Interviewer: How does the starting minibinder sit on its target, a DUF1795 domain-containing protein from Comamonadaceae?

The target is: MRYQMQEGSFELPDGLQDNSMHMFMTGNSGLDMSLIATRERLEAGESFGAYMERQFKSVAMQVKDFKMGERLGDTAIPAKGLASLEYAQTFRQNGQTVHQRQRTWLLADQCTVLVLTAASMAPLTEAQKTRWRAICDSFQPRA

The starting design is: GRLIFVADAIAISNDGNEQLWRAIVTYESDEPSASDEKIQELKDKIEFLIEAILANKGLRLLEIDIELVGS

Folding the sequences together gives this model.
């Protein structure tokens, strides 16, 4: 199949699952917060809530000192009509604490999820949290 | 300027299955080009972030290859 990217395209074998990710890093503002976009699929018959629980169990089994914070984000309005959930999280990696926020959207096909993660080696500042919110609010799914 | 890296990573799940991951990493700076030292610093940060994301998915990084593809 022809796989399309920003830089061009590849001819890939059929049957490959797309596990690609996009990372965005910046030195322009001096902020040390990276953004990562990943994709995942629900299992057959799996609810969005069940998927989230499965992911949290998986992470807890793989990393040291995984800590889930409270649910974050807007409480009442399904912005842009998609179900979404947001959490703050920390875990230990290579002797350092990773601080992150993740927003997960269940896409219109009710099967694909988009996960956006802000990650830092320090607790997020208020400026970083504000930038994170603006980025999440800007998401426009493709038709 | 923009620098674009492509990283191929192999990760392992709890049941021993290996997965190939590809990351496309965009870095923006005020400098139009980067020194070798800066490029290595960026590669180190990319590896750390990939390890963190794979861990968040319950996977452990086995190996990674990071190449600069934009200049």
């Amino acid at each position: 199949m022809r796989y399309q990217m920003q830089e061009g395209s590849f001819e890939l074998p059929d049957g490959l699952q797309d596990n690609s990710m996009h990372m965005f890093m910046t030195g322009n503002s001096g902020l040390d917060m990276s953004l990562i976009a990943t994709r995942e699929r629900l299992e057959a018959g799996e609810s969005f809530g069940a998927y989230m629980e499965r992911q949290f169990k998986s992470v807890a089994m793989q990393v040291k000192d995984f800590k889930m914070g409270e649910r974050l984000g807007d409480t009442a309005i399904p912005a842009k009509g998609l179900a979404s959930l947001e959490y703050a999280q920390t875990f230990r990696q290579n002797g350092q604490t990773v601080h992150q926020r993740q927003r997960t959207w269940l896409l219109a096909d009710q099967c694909t999820v988009l996960v956006l993660t802000a990650a830092s080696m320090a607790p997020l500042t208020e400026a970083q949290k504000t930038r994170w919110r603006a980025i999440c609010d800007s998401f426009q799914p493709r038709a | 300027g923009r620098l674009i890296f492509v990283a191929d990573a192999i990760a392992i799940s709890n049941d021993g299955n290996e997965q190939l991951w590809r990351a496309i990493v965009t870095y923006e700076s005020d400098e139009p080009s980067a020194s070798d030292e800066k490029i290595q610093e960026l590669k180190d940060k990319i590896e750390f972030l990939i390890e963190a994301i794979l861990a968040n998915k319950g996977l452990r990084l086995l190996e990674i290859d990071i190449e600069l593809v934009g200049s």

Designer: The structures are all modelled, so every effect on binding is a prediction, not a measurement. The binder's second strand pairs, backbone to backbone, with target residues Met21 to Gly27. Its helix covers the adjoining sheet, with Phe48, Leu49, Ala52 and Ile53 against the target's surface and Lys57 forming a salt bridge to target Glu40.

Interviewer: What does Ile24Phe do in the binder's pairing strand?

Designer: Ile24 rests against target Met5 and makes backbone hydrogen bonds with target Met21 and Met23. The mutant ranks far lower than the start. No reliable bound arrangement emerges, perhaps because the ring is too bulky or suits a strand less well than beta-branched isoleucine.

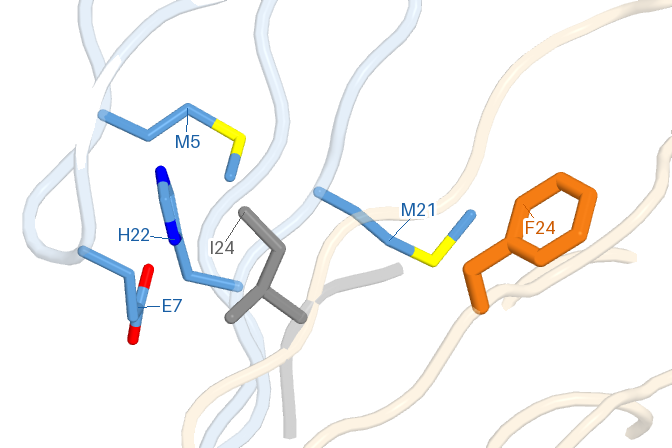
Ile24Phe laid onto the earlier pose near target Met5, Glu7, Met21 and His22, with the old side chain gray, the new orange and target residues blue. Throughout, dashed lines are the polar contacts of just the one model drawn; the text follows the consensus of the predictions, so the two can differ.

Interviewer: And Ala23Leu, next door?

Designer: Ala23 touches target Met21. With leucine, the design is expected to be a weaker binder. Its placement is uncertain, so I can only suggest that leucine reaches too far for the space.

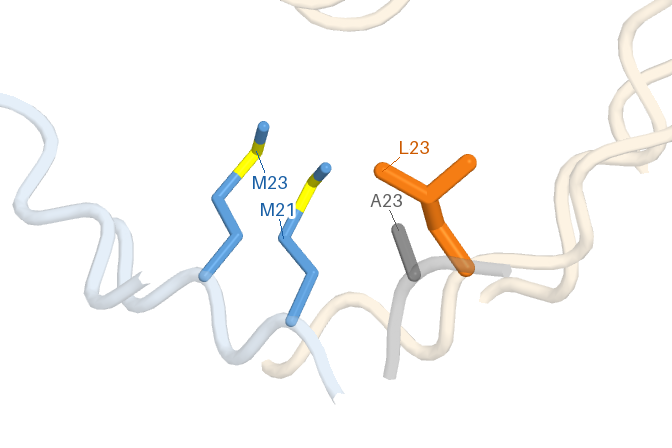
Ala23Leu with target Met21 and Met23.

Interviewer: What about Glu51Gln in the helix?

Designer: Glu51 hydrogen-bonds to target Gln93 and Asn94. The modelled interaction gets much weaker, with no dependable docking. Glutamine keeps the shape but removes the charge, which seems to matter in this particular sequence.

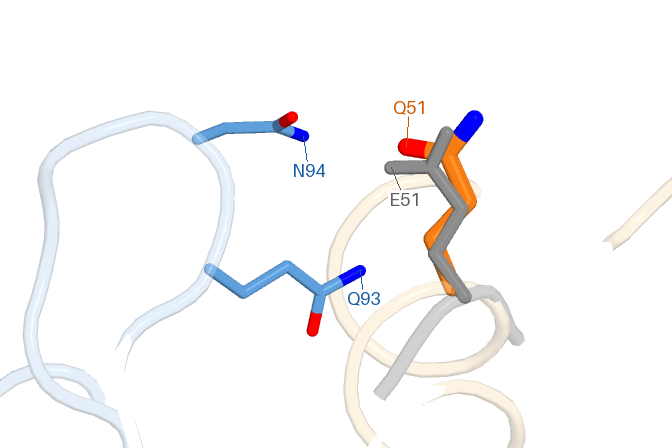
Glu51Gln laid onto the earlier pose, with target Gln93 and Asn94.

Interviewer: How does Ile10Val fare in the first strand?

Designer: Ile10 has no consistent contact with the target. This mutant ranks far higher and becomes the running best. Valine makes no lasting contact either, but the pairing extends: the backbones of binder Leu20 and Arg22 now bond to target Asn19, and binder Ile24 meets target His22. Binder Arg2 lets go of target Gln6, and binder Leu49 of target Ser34. The effect looks indirect, possibly a resettling of the binder's fold around a smaller side chain.

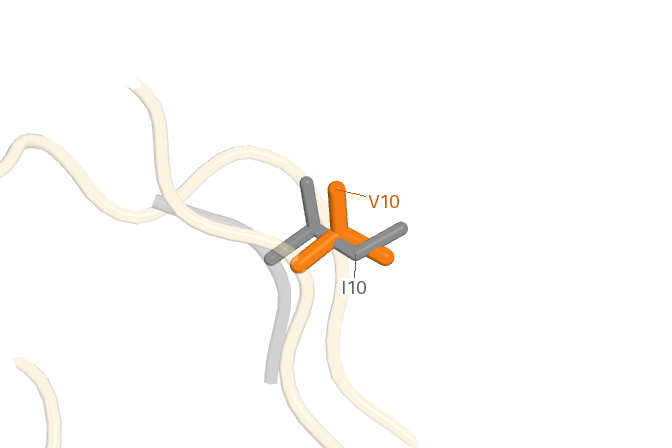
Ile10Val, with no target residue near enough to draw.

Interviewer: With Val10 in place, what does Ala55Val do?

Designer: Ala55, in the helix, only grazes target Val59, Gln62 and Val63. The mutation is predicted to be very harmful, leaving no trustworthy complex. Valine may crowd that surface, and it also favors helices less than alanine does.

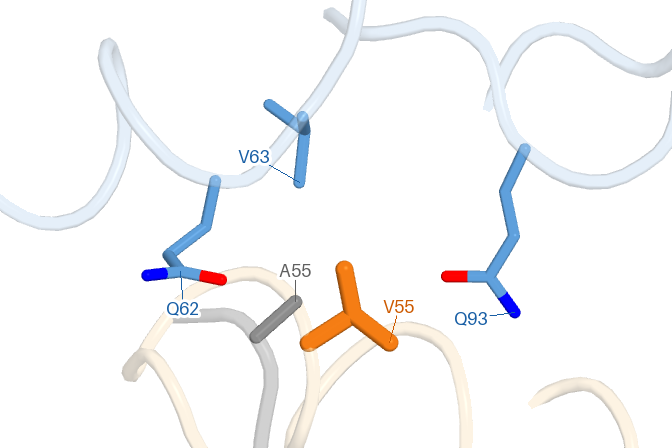
Ala55Val laid onto the earlier pose, with target Gln62, Val63 and Gln93.

Interviewer: And Gln19Ser, early in the binder's second strand?

Designer: Binder Gln19 lightly brushes target Gln17 and Asn19. Serine ranks far lower, and the binder finds no clear position. Such faint contacts don't explain so large a drop.

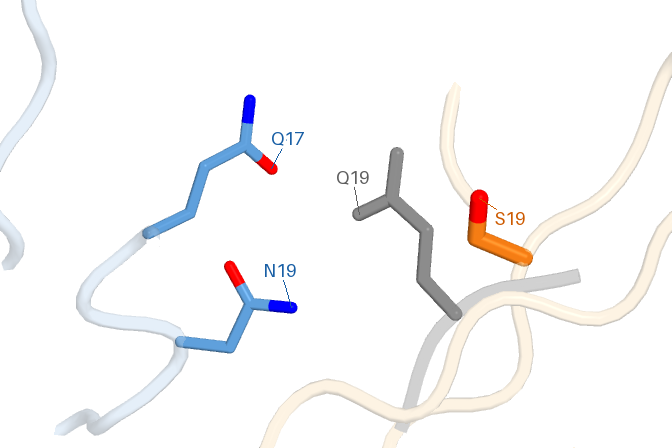
Gln19Ser laid onto the earlier pose, with target Gln17 and Asn19.

Interviewer: What happens when Glu51Lys reverses a charge?

Designer: In the running best, Glu51 lies against target Gln93 and hydrogen-bonds to target Asn94. The mutant is expected to be a much weaker binder. It has no convincing bound pose; lysine is longer and cannot accept a hydrogen bond, which may suit those amides poorly.

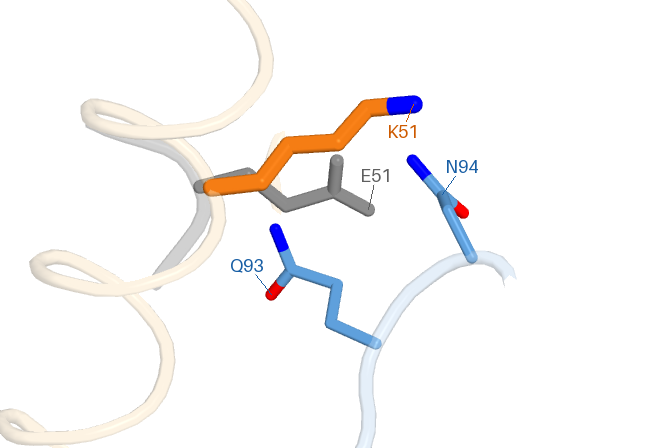
Glu51Lys with target Gln93 and Asn94.

Interviewer: And Glu51Gln, now alongside Val10?

Designer: Starting from those same glutamate contacts, the modelled interaction gets much weaker. Glutamine keeps the bond to target Asn94 but stops leaning on target Gln93. Binder Arg22, Ile24 and Leu54 lose target Asn19, His22 and Met21 respectively, although Ile24 regains target Met5. In this background, the change appears to unsettle the distant strand pairing.

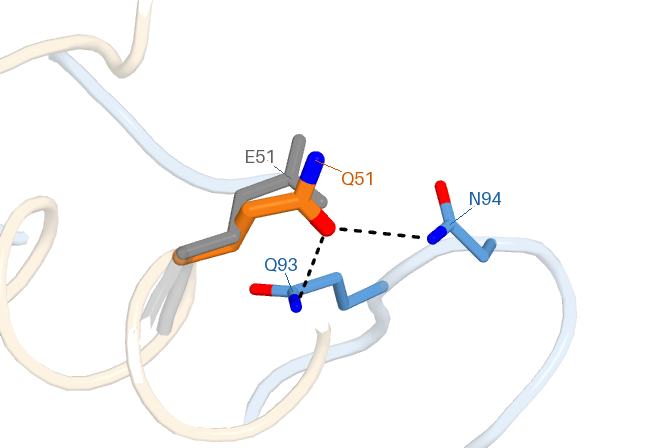
Glu51Gln with target Gln93 and Asn94.

Interviewer: What about Ile50Thr, one residue earlier in the helix?

Designer: Ile50 sits against target Met21. The mutation is predicted to be helpful and joins Val10 in the running best. Threonine only skims target Met21 and Met23, while binder Trp21 gains target Ser20 and binder Phe48 loses target Asn94. A smaller residue may let the helix and strand settle better, though the contacts don't establish that.

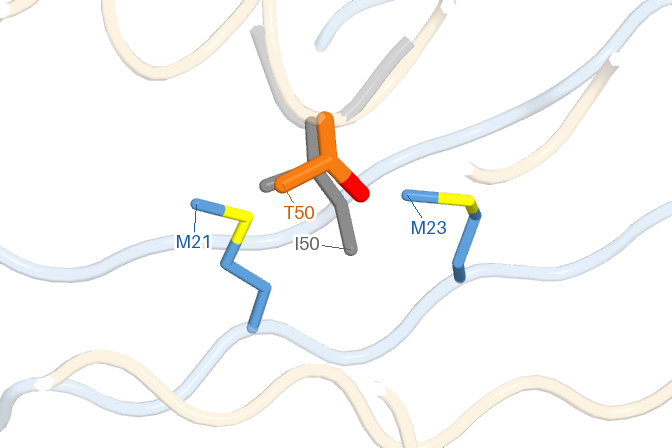
Ile50Thr with target Met21 and Met23.

Interviewer: What does Asp30Met do in the loop after the pairing strand?

Designer: Asp30 hydrogen-bonds through its backbone to target Asn28. The mutant ranks about the same and is not kept. Methionine makes the same bond, presumably because that bond needs no particular side chain.

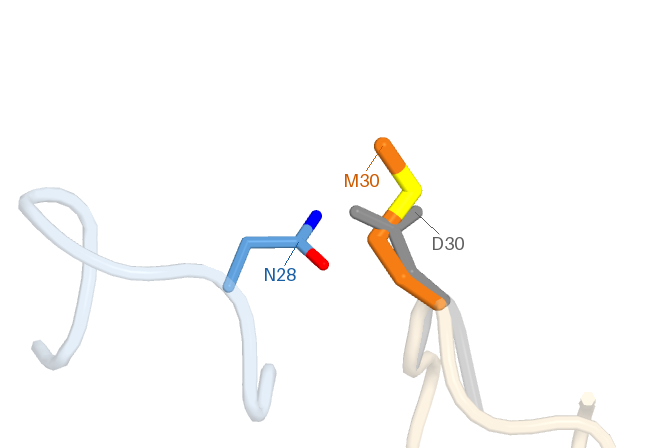
Asp30Met with target Asn28.

Interviewer: And Asp30Glu?

Designer: This lengthens the same aspartate beside target Asn28 while keeping its charge. It is predicted to be harmless, and the running best stands. The backbone bond persists and glutamate also rests against that asparagine, so an added contact need not bring a gain.

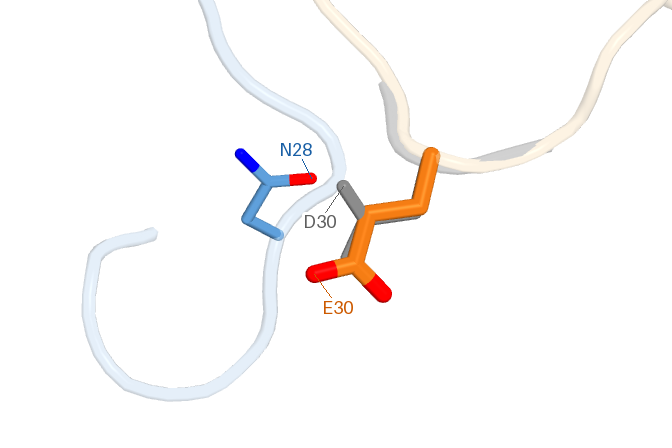
Asp30Glu with target Asn28.

Interviewer: How about Gly58Gln, just past the helix?

Designer: Gly58 makes only glancing contact with target Ser58 and Gln62. The mutant ranks far lower. Glutamine presses against both, and binder Ile4 reaches target Glu7, but binder Trp21 loses target Ser20. Backbone bonds from binder Arg22 to target Asn19 and binder Asp30 to target Asn28 also disappear. A side chain here may shift the binder enough to loosen both ends of the pairing.

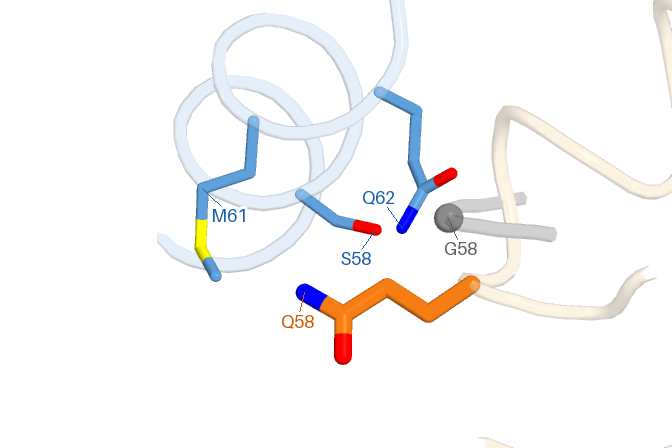
Gly58Gln with target Ser58, Met61 and Gln62.

Interviewer: What does Ile53Tyr do on the helix's contact face?

Designer: Ile53 nestles among target Met21, Ile36 and Thr117. Tyrosine is predicted to be very harmful. It keeps the first two and trades Thr117 for packing and a hydrogen bond with target Thr38. Binder Trp21 loses target Ser20, and binder Asn56 loses its bond to target Gln102. The rigid ring is probably too large for this site.

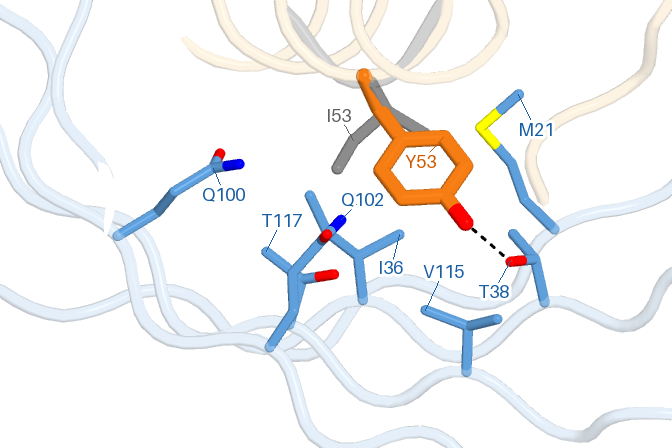
Ile53Tyr with target Met21, Ile36, Thr38, Gln102 and Thr117.

Interviewer: And Ile53Glu?

Designer: It replaces the same isoleucine against target Met21, Ile36 and Thr117. The modelled interaction gets stronger, and Glu53 is carried forward with Val10 and Thr50. Glutamate lies along target Met21, Ile36 and Thr38 and hydrogen-bonds to target Thr117. Binder Leu49 gains target Met25 and binder Lys57 bonds to target Thr38, while binder Ile24 and Asn56 lose target His22 and Gln102 respectively. The site is partly polar, so a flexible carbon stem with a hydrogen-bonding tip plausibly suits it.

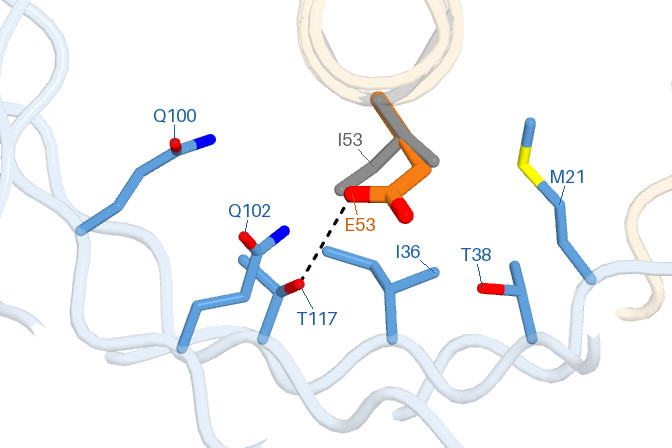
Ile53Glu with target Met21, Ile36, Thr38, Gln102 and Thr117.

Interviewer: Back on the strand, what about Ala23Val?

Designer: Ala23 still touches target Met21. Valine ranks about level, so alanine stays. Valine also reaches target Met23, and binder Ile24 recovers target His22, but binder Leu49 loses target Met25. The changes may cancel. Valine seems to fit where the longer leucine did not, although the surrounding sequences differ.

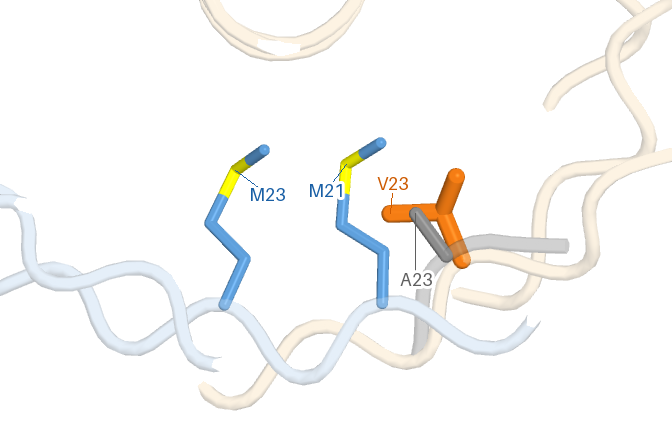
Ala23Val with target Met21 and Met23.

Interviewer: What does Ile12Lys do in the first strand?

Designer: Ile12 has no regular partner on the target. The mutation is predicted to be harmless but is not adopted. Lysine finds no partner either, and its charge can probably reach solvent.

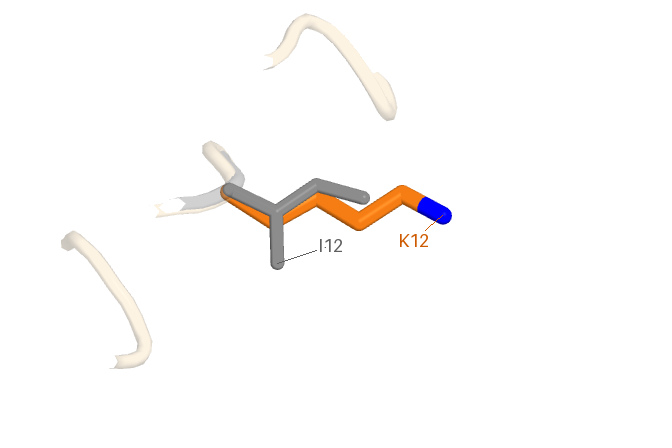
Ile12Lys, with no target residue near enough to draw.

Interviewer: And Trp21Phe in the pairing strand?

Designer: Binder Trp21 spreads over target Asn19, Ser20 and Met21. The mutant is expected to be a far weaker binder. Phenylalanine misses target Ser20, binder Ala23 leaves target Met21, and binder Lys57 loses its bond to target Thr38, though the backbone of binder Asn56 gains one to target Gln55. Tryptophan's broader ring may brace this end of the interface.

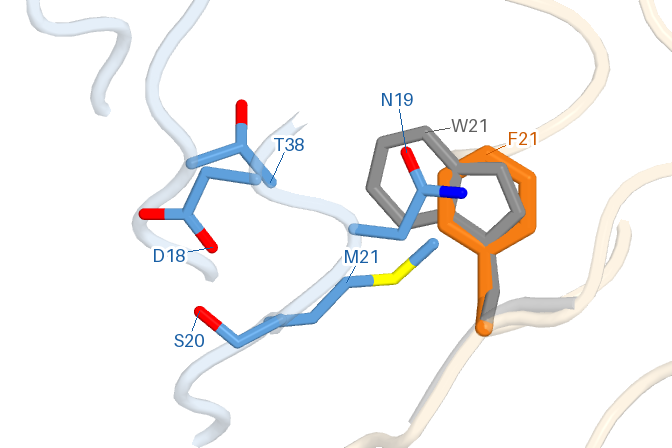
Trp21Phe with target Asp18, Asn19, Ser20, Met21 and Thr38.

Interviewer: How does Glu51Gln behave with Thr50 and Glu53 present?

Designer: Glu51 still leans on target Gln93 and bonds to target Asn94. Here the modelled interaction is essentially unchanged, and the running best keeps glutamate. Glutamine preserves both contacts. The helix may now be seated well enough to do without that charge, a reminder that a mutation's effect depends on the rest of the sequence.

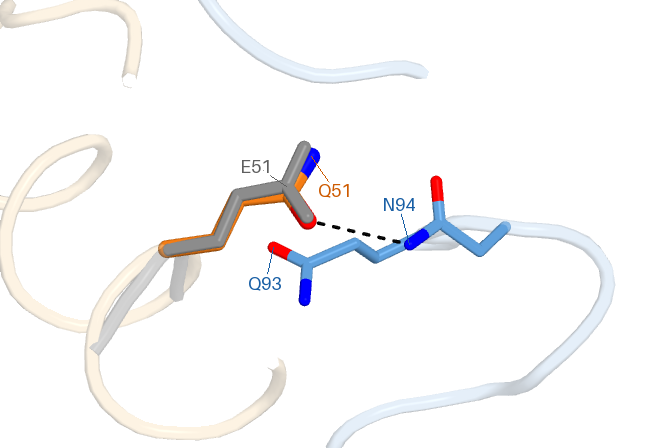
Glu51Gln with target Gln93 and Asn94.

Interviewer: Which design comes out best overall?

Designer: The one carrying Ile10Val, Ile50Thr and Ile53Glu, which ranks far higher than the start and has a confidently predicted interface.

Its sequence is: GRLIFVADAVAISNDGNEQLWRAIVTYESDEPSASDEKIQELKDKIEFLTEAELANKGLRLLEIDIELVGS

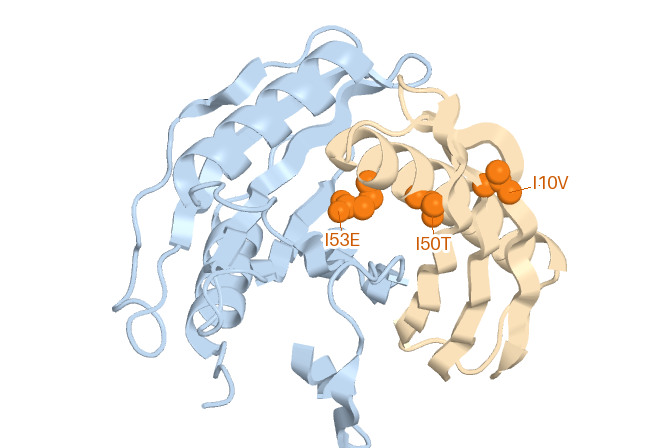
The whole final complex, target pale blue and binder pale orange, with side chains that differ from the start as orange spheres.

Interviewer: So what does this target want from a binder?

Designer: The predictions favor a long strand, binder Leu20 to Glu28, whose backbone bonds along target Asn19 to Gly27. On that strand they favor a broad tryptophan at 21, a compact alanine or valine at 23, and isoleucine over phenylalanine at 24.

On the binder's helix, Phe48, Leu49 and Ala52 supply hydrophobic packing, while Lys45 and Lys57 pair with target Asp32 and Glu40, though no mutant tests those five. The predictions prefer a small threonine at binder position 50 and a flexible glutamate at 53 that reaches target Thr117. Glutamate is the safest choice at 51, with glutamine tolerated only in the best design.

Elsewhere on the binder, they favor valine at 10, despite its lack of steady target contact, and allow some freedom at 12 and 30. They argue against added bulk at Ala55 or Gly58, leucine at 23, tyrosine at 53 and lysine at 51, and against shrinking Trp21 or Gln19.